User: The target is sulfurtransferase complex subunit TusD: MKISVVVQGSPYSQCCASALAYTEAALESGHEISRVFFHQDGVLVANHFSSPPQDEPDIGKMWSELAEKHELELVVCITSASRRGILDEAESNRNDSKSYNLAANFIVGGLGLLMDAVLESDRAITFGG

The starting minibinder is: GIEITEIIVSSEKELRSVVSALIKLAVYLARKKGDKVKIVKEYNPKIGSVKFVISPNYAVGYRKNKVFFISMDN

Expert: Every structure and binding effect discussed here is computed, not measured.

User: In the first round, is I2E/G61I predicted to strengthen or weaken binding?

Expert: It is predicted to weaken it greatly. In the starting design, our baseline, binder I2 on the first strand rests against target F37, H39 and L114 and makes a backbone hydrogen bond to Q8. Binder G61 grazes target M115 and L119. The variant cannot be placed reliably, so its contacts are unknown. A charge in a greasy pocket or crowding at position 61 could be responsible.

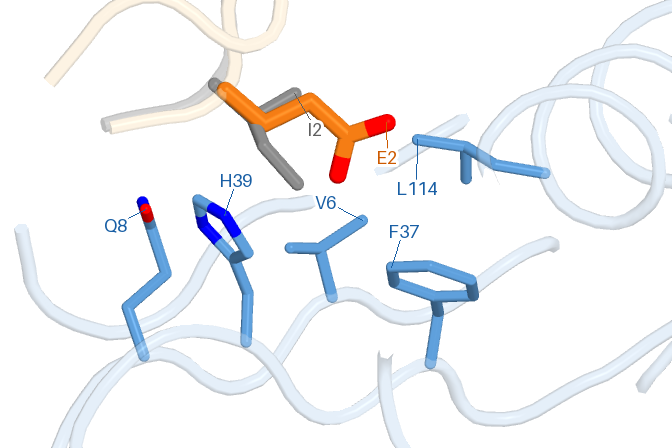
I2E overlaid on the baseline pose, with the old side chain gray, the new one orange, and target V6, Q8, F37, H39 and L114 blue. The close-ups each come from a single predicted structure, whose polar contacts are dashed; a bond that most other predictions lack is treated as absent in the text.

User: What does S49E/M72Q do to the strength of the complex?

Expert: It sharply weakens the modelled complex. Binder E49 still touches target L119 but brings a negative charge near D116. Binder M72 lies against target F37, H39, C77 and L111; glutamine hydrogen-bonds to H39 but gives up F37 and C77. Binder I47 also loses target L119 and E120. Repulsion and poorer packing may both contribute.

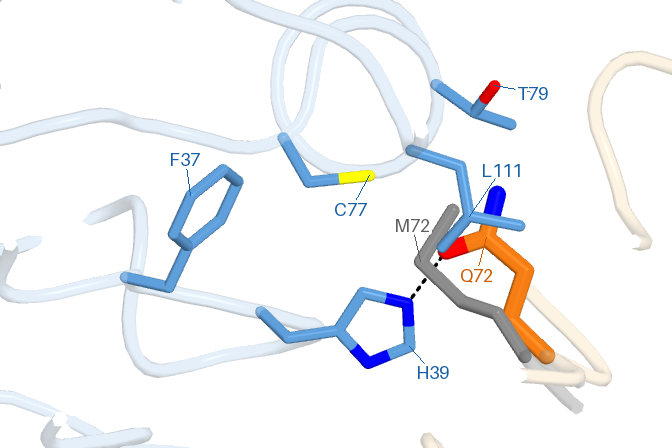
M72Q among target F37, H39, C77 and L111.

User: Tell me plainly whether G61N/K66L/N74L helps or harms binding.

Expert: It harms predicted binding badly. In the baseline, binder N74 hydrogen-bonds to target H39 and touches T79, while binder K66 has no steady partner. Leucine's side chain cannot make that bond, and asparagine may crowd position 61, but no trustworthy pose emerges to check either idea.

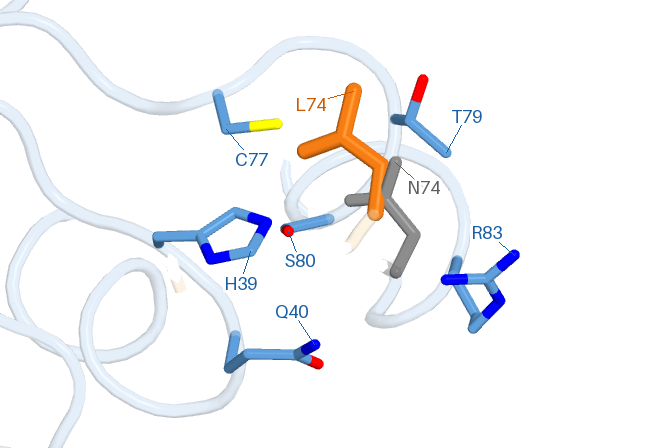
N74L overlaid on the baseline pose, near target H39, T79 and S80.

User: Does A59V/G61F/N74Q improve binding, or is it a liability?

Expert: It is a serious predicted liability. Valine enlarges binder A59, which sits against target L111, and glutamine lengthens the side chain that bonds to target H39. The variant's placement is uncertain. Isoleucine, asparagine and phenylalanine at binder position 61 all accompany this problem, suggesting little room there, though none is tested alone.

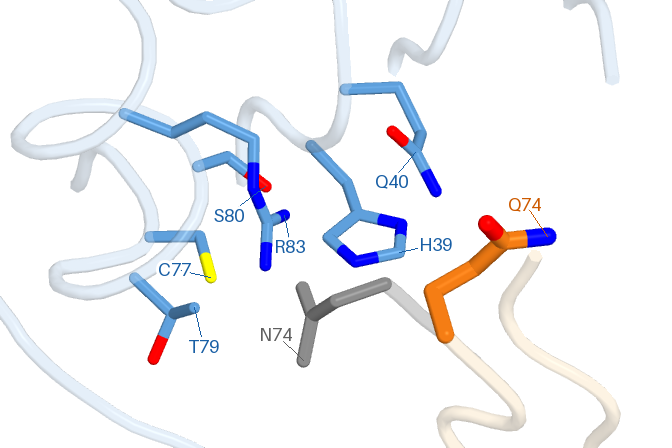
N74Q overlaid on the baseline pose, near target H39, T79 and S80.

User: Is binding lost with V60I?

Expert: No, predicted binding is about the same. Valine and isoleucine on the binder's fourth strand both only brush target M115, so the extra carbon probably has little to engage. Binder D73 gains a backbone hydrogen bond to target H39 without evident benefit. The starting design remains the baseline.

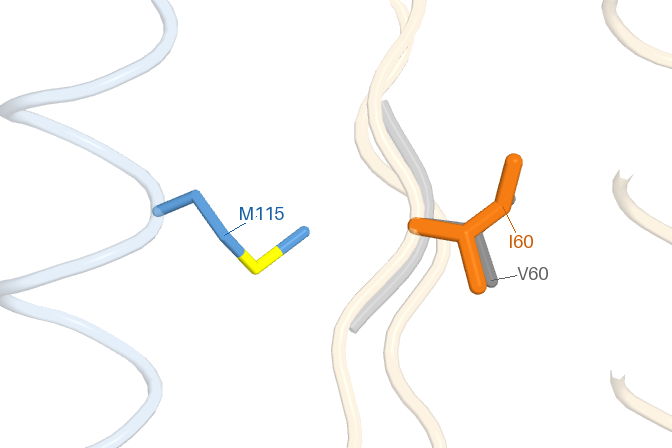
V60I beside target M115.

User: Is I2T/K51H/K66R predicted to strengthen or weaken binding?

Expert: It is predicted to weaken it severely. Binder T2 hydrogen-bonds to target H39 but loses isoleucine's packing against F37, H39 and L114. Binder H51 replaces lysine's salt bridge to target D116 with a hydrogen bond and drops the bond to the G112 backbone. New hydrogen bonds from binder R66 and D73 to the target's S121 backbone and H39, respectively, apparently cannot compensate.

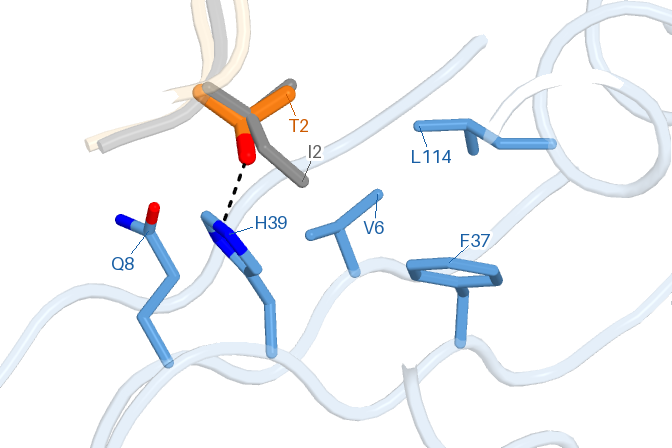
I2T among target Q8, F37, H39 and L114.

User: What does G48K/F68Y do to the strength of the complex?

Expert: It strengthens the predicted complex, and both mutations enter the baseline. Binder Y68, on the fifth strand, covers target helix residues M115, V118 and L119 just as phenylalanine does, while binder K48 finds no steady partner. Elsewhere, binder E42 approaches the like-charged target D116, and binder N74 loses its bond to target H39. These contacts do not explain the gain.

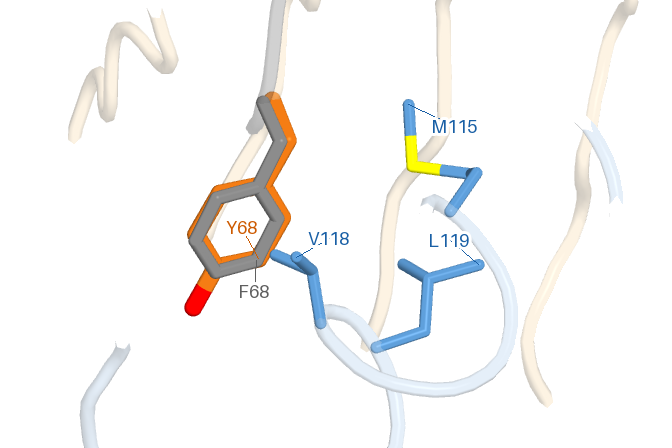
F68Y beside target M115, V118 and L119.

User: Tell me plainly whether K36P/V40T/S49A helps or harms.

Expert: It helps predicted binding, and all three mutations carry forward. Binder positions 36 and 40 make no lasting target contact before or after. Binder A49 touches target L119 as serine does, and binder N74 regains its bond to target H39. Alanine may suit a leucine neighbour better, but effects of the other mutations on the fold could also matter.

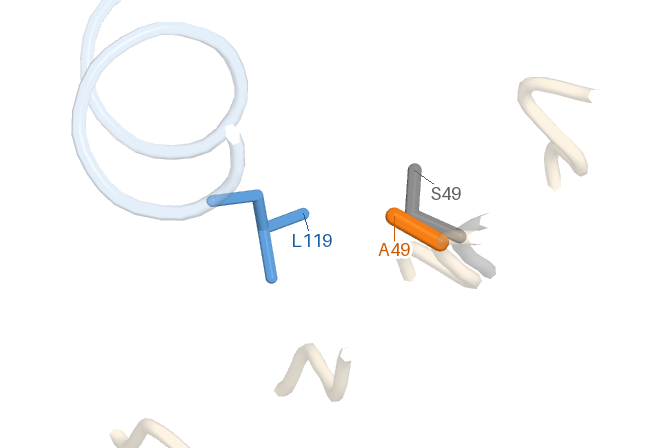
S49A beside target L119.

User: Does I2S improve binding, or is it a liability?

Expert: It is a liability in the prediction. Binder S2 hydrogen-bonds to target Q8 and H39 but abandons the packing against F37, H39 and L114. Binder I70 also loses target V118, although binder N74 gains bonds to target S80, R83 and R84. This single mutation suggests that polar bonds cannot replace hydrophobic bulk at position 2.

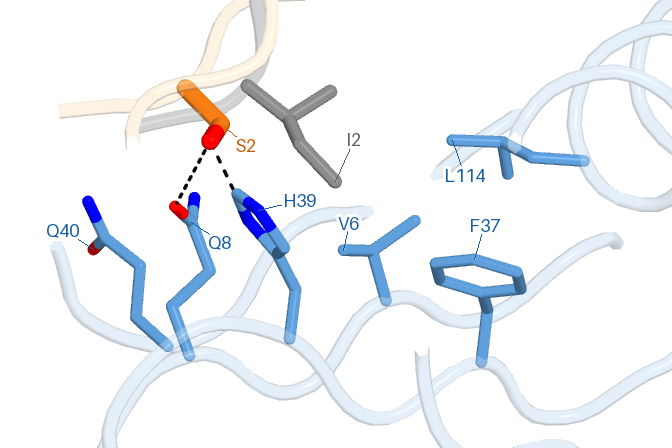
I2S among target Q8, F37, H39 and L114.

User: Is binding lost with Y68G?

Expert: Yes, predicted binding declines. Without its ring, binder position 68 leaves target V118 and only skims M115 and L119. Binder I47 and A49 also stop packing against target L119, and binder R63 loses its bond to that residue's backbone. New contacts with target V118 and D116 fall short, so the ring probably helps seat this whole patch.

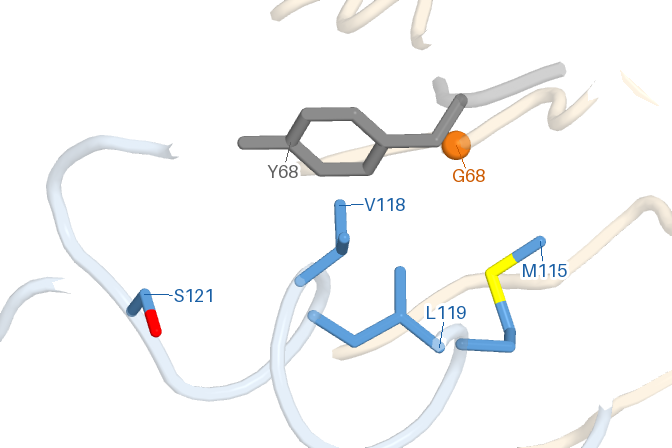
Y68G beside target M115, V118 and L119.

User: Is V50I/P56E/M72Q predicted to strengthen or weaken binding?

Expert: It is predicted to weaken it. Binder positions 50 and 56 stay peripheral, the first grazing target L119 and the second L111 and now T79. Binder Q72 again trades packing against target F37 for a hydrogen bond to H39. That is a plausible cause, though this round does not isolate it.

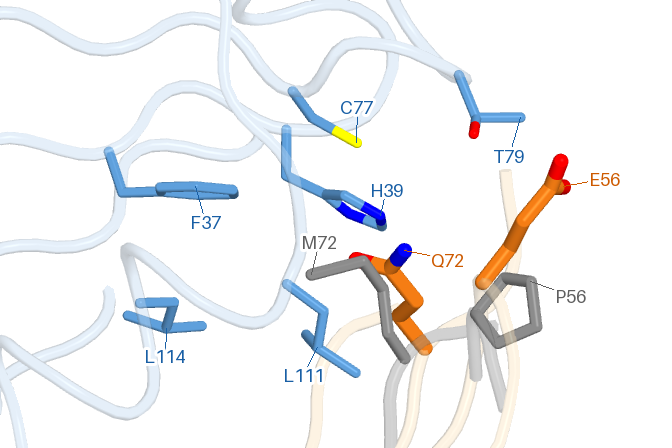
M72Q and P56E with target F37, H39, T79 and L111.

User: What does I47L/V53T/M72Q do to the strength of the complex?

Expert: It greatly weakens the computed complex. Binder L47 keeps target E120 but loses L119, and binder T53 loses valine's faint contact with target G112. Binder Q72 retains only target L111, without F37 or H39. Thinner packing in separate patches may add up.

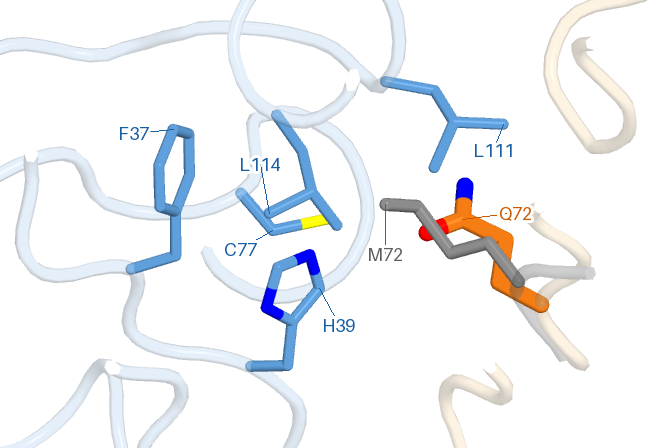
M72Q among target F37, H39 and L111.

User: Tell me plainly whether I4V helps or harms.

Expert: It harms predicted binding. Binder I4, on the first strand, rests against target V118, whereas valine, one carbon smaller, hardly reaches it. Both are hydrophobic and suit a strand, so reach seems to be what matters.

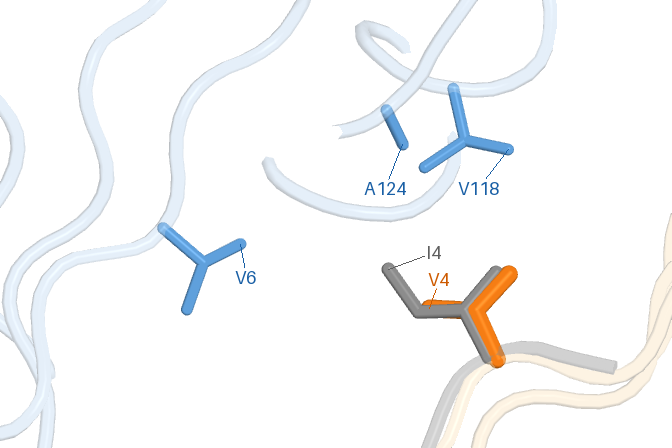
I4V near target V6, V118 and A124.

User: Does N74D improve binding, or is it a liability?

Expert: It improves predicted binding and joins the baseline. The binder's terminal residue leaves target H39 and T79 to form salt bridges with R83 and R84, hydrogen-bond to S80 and lie against Q40 and R83. Binder I2 also picks up target V6. Aspartate is about the size of asparagine, so its negative charge beside the arginines probably explains the gain.

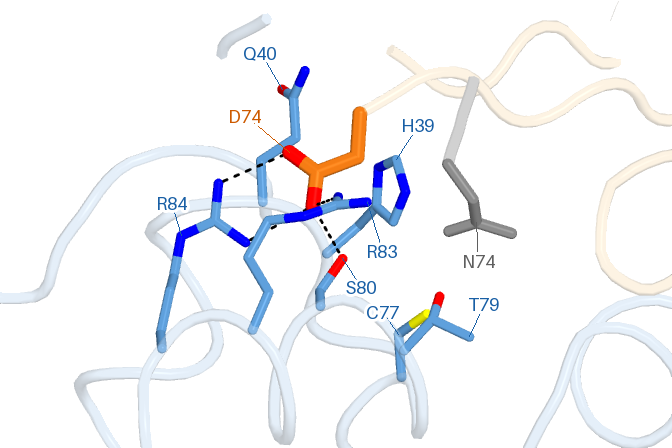
N74D with target H39, Q40, S80, R83 and R84.

User: Is binding lost with I47A/V60T/D74A?

Expert: Yes, predicted binding falls steeply. There is no dependable pose to inspect, but alanine cannot keep binder D74's salt bridges to target R83 and R84, and it offers less surface than binder I47 to target L119 and E120. Binder V60 only brushes target M115, leaving its role unclear.

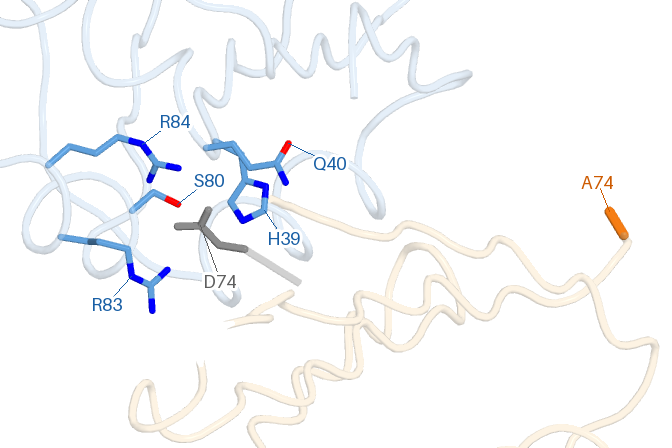
D74A overlaid on the baseline pose, near target S80, R83 and R84.

User: Is K51M/I70Y/D74E predicted to strengthen or weaken binding?

Expert: It is predicted to weaken it drastically, and the variant cannot be positioned with confidence. Methionine removes the charge that pairs binder K51 with target D116. Tyrosine may be too large where binder I70 nestles among target L111, L114, M115 and V118. Binder E74 keeps its charge but is longer. The blame cannot be divided among them.

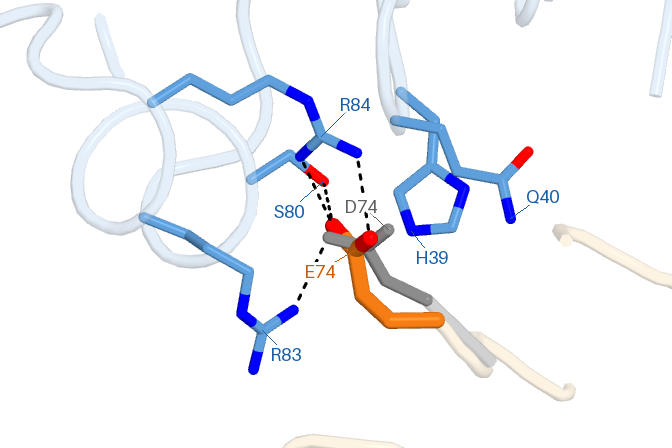
D74E near target S80, R83 and R84.

User: What does G1Y/I2F/D74Q do to the strength of the complex?

Expert: It makes the predicted complex much weaker. Binder Y1 merely grazes target Q40. Binder F2 reaches target T126 but loses F37, suggesting that a ring fits differently from isoleucine. Binder Q74 hydrogen-bonds to target S80 and R83 without the salt bridges, and binder D73 loses its backbone bond to target Q40. Both shape and lost charge may contribute.

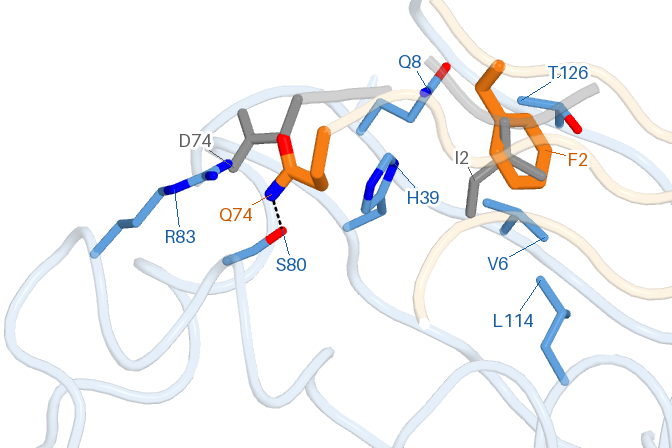
I2F and D74Q with target V6, H39, S80, R83 and T126.

User: Which design is best overall?

Expert: The one carrying K36P/V40T/G48K/S49A/F68Y/N74D: GIEITEIIVSSEKELRSVVSALIKLAVYLARKKGDPVKITKEYNPKIKAVKFVISPNYAVGYRKNKVYFISMDD

It is predicted to bind far better than the starting design, with a confidently modelled interface.

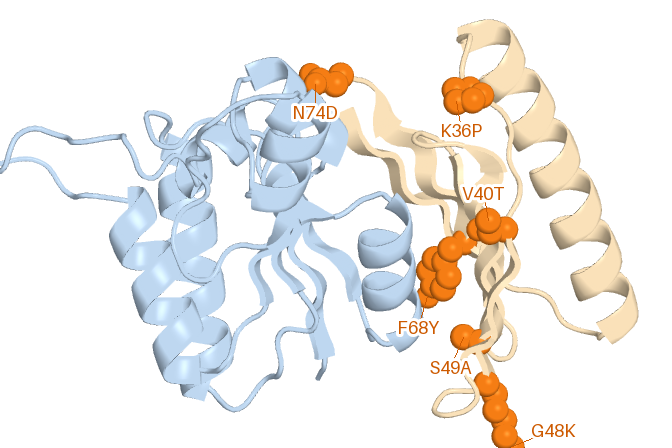
The final complex, with the target pale blue, the binder pale orange and side chains that differ from the start as orange spheres.

User: What does this target want from a binder?

Expert: The predictions favor a closely fitted hydrophobic sheet face with matching charges around it. Binder I2 and M72 pack around target F37 and H39. Binder I4, I47, A49, A59, Y68 and I70 cover the target's helical stretch from L111 to E120. Single mutations support isoleucine at positions 2 and 4 and a ring at 68; support for methionine at 72 and isoleucine at 70 comes only from combined mutations.

Among polar contacts, they favor binder D74 beside target R83 and R84 and, less directly, binder K51 beside target D116. The best design also keeps backbone-mediated hydrogen bonds from binder I2, R63 and D73 to target Q8, L119 and Q40, respectively.

They argue against shortening the hydrophobic anchors or trading their packing for hydrogen bonds. More tentatively, they disfavor enlarging binder G61 or I70, neutralizing binder D74, or placing an acid at binder position 49 near target D116.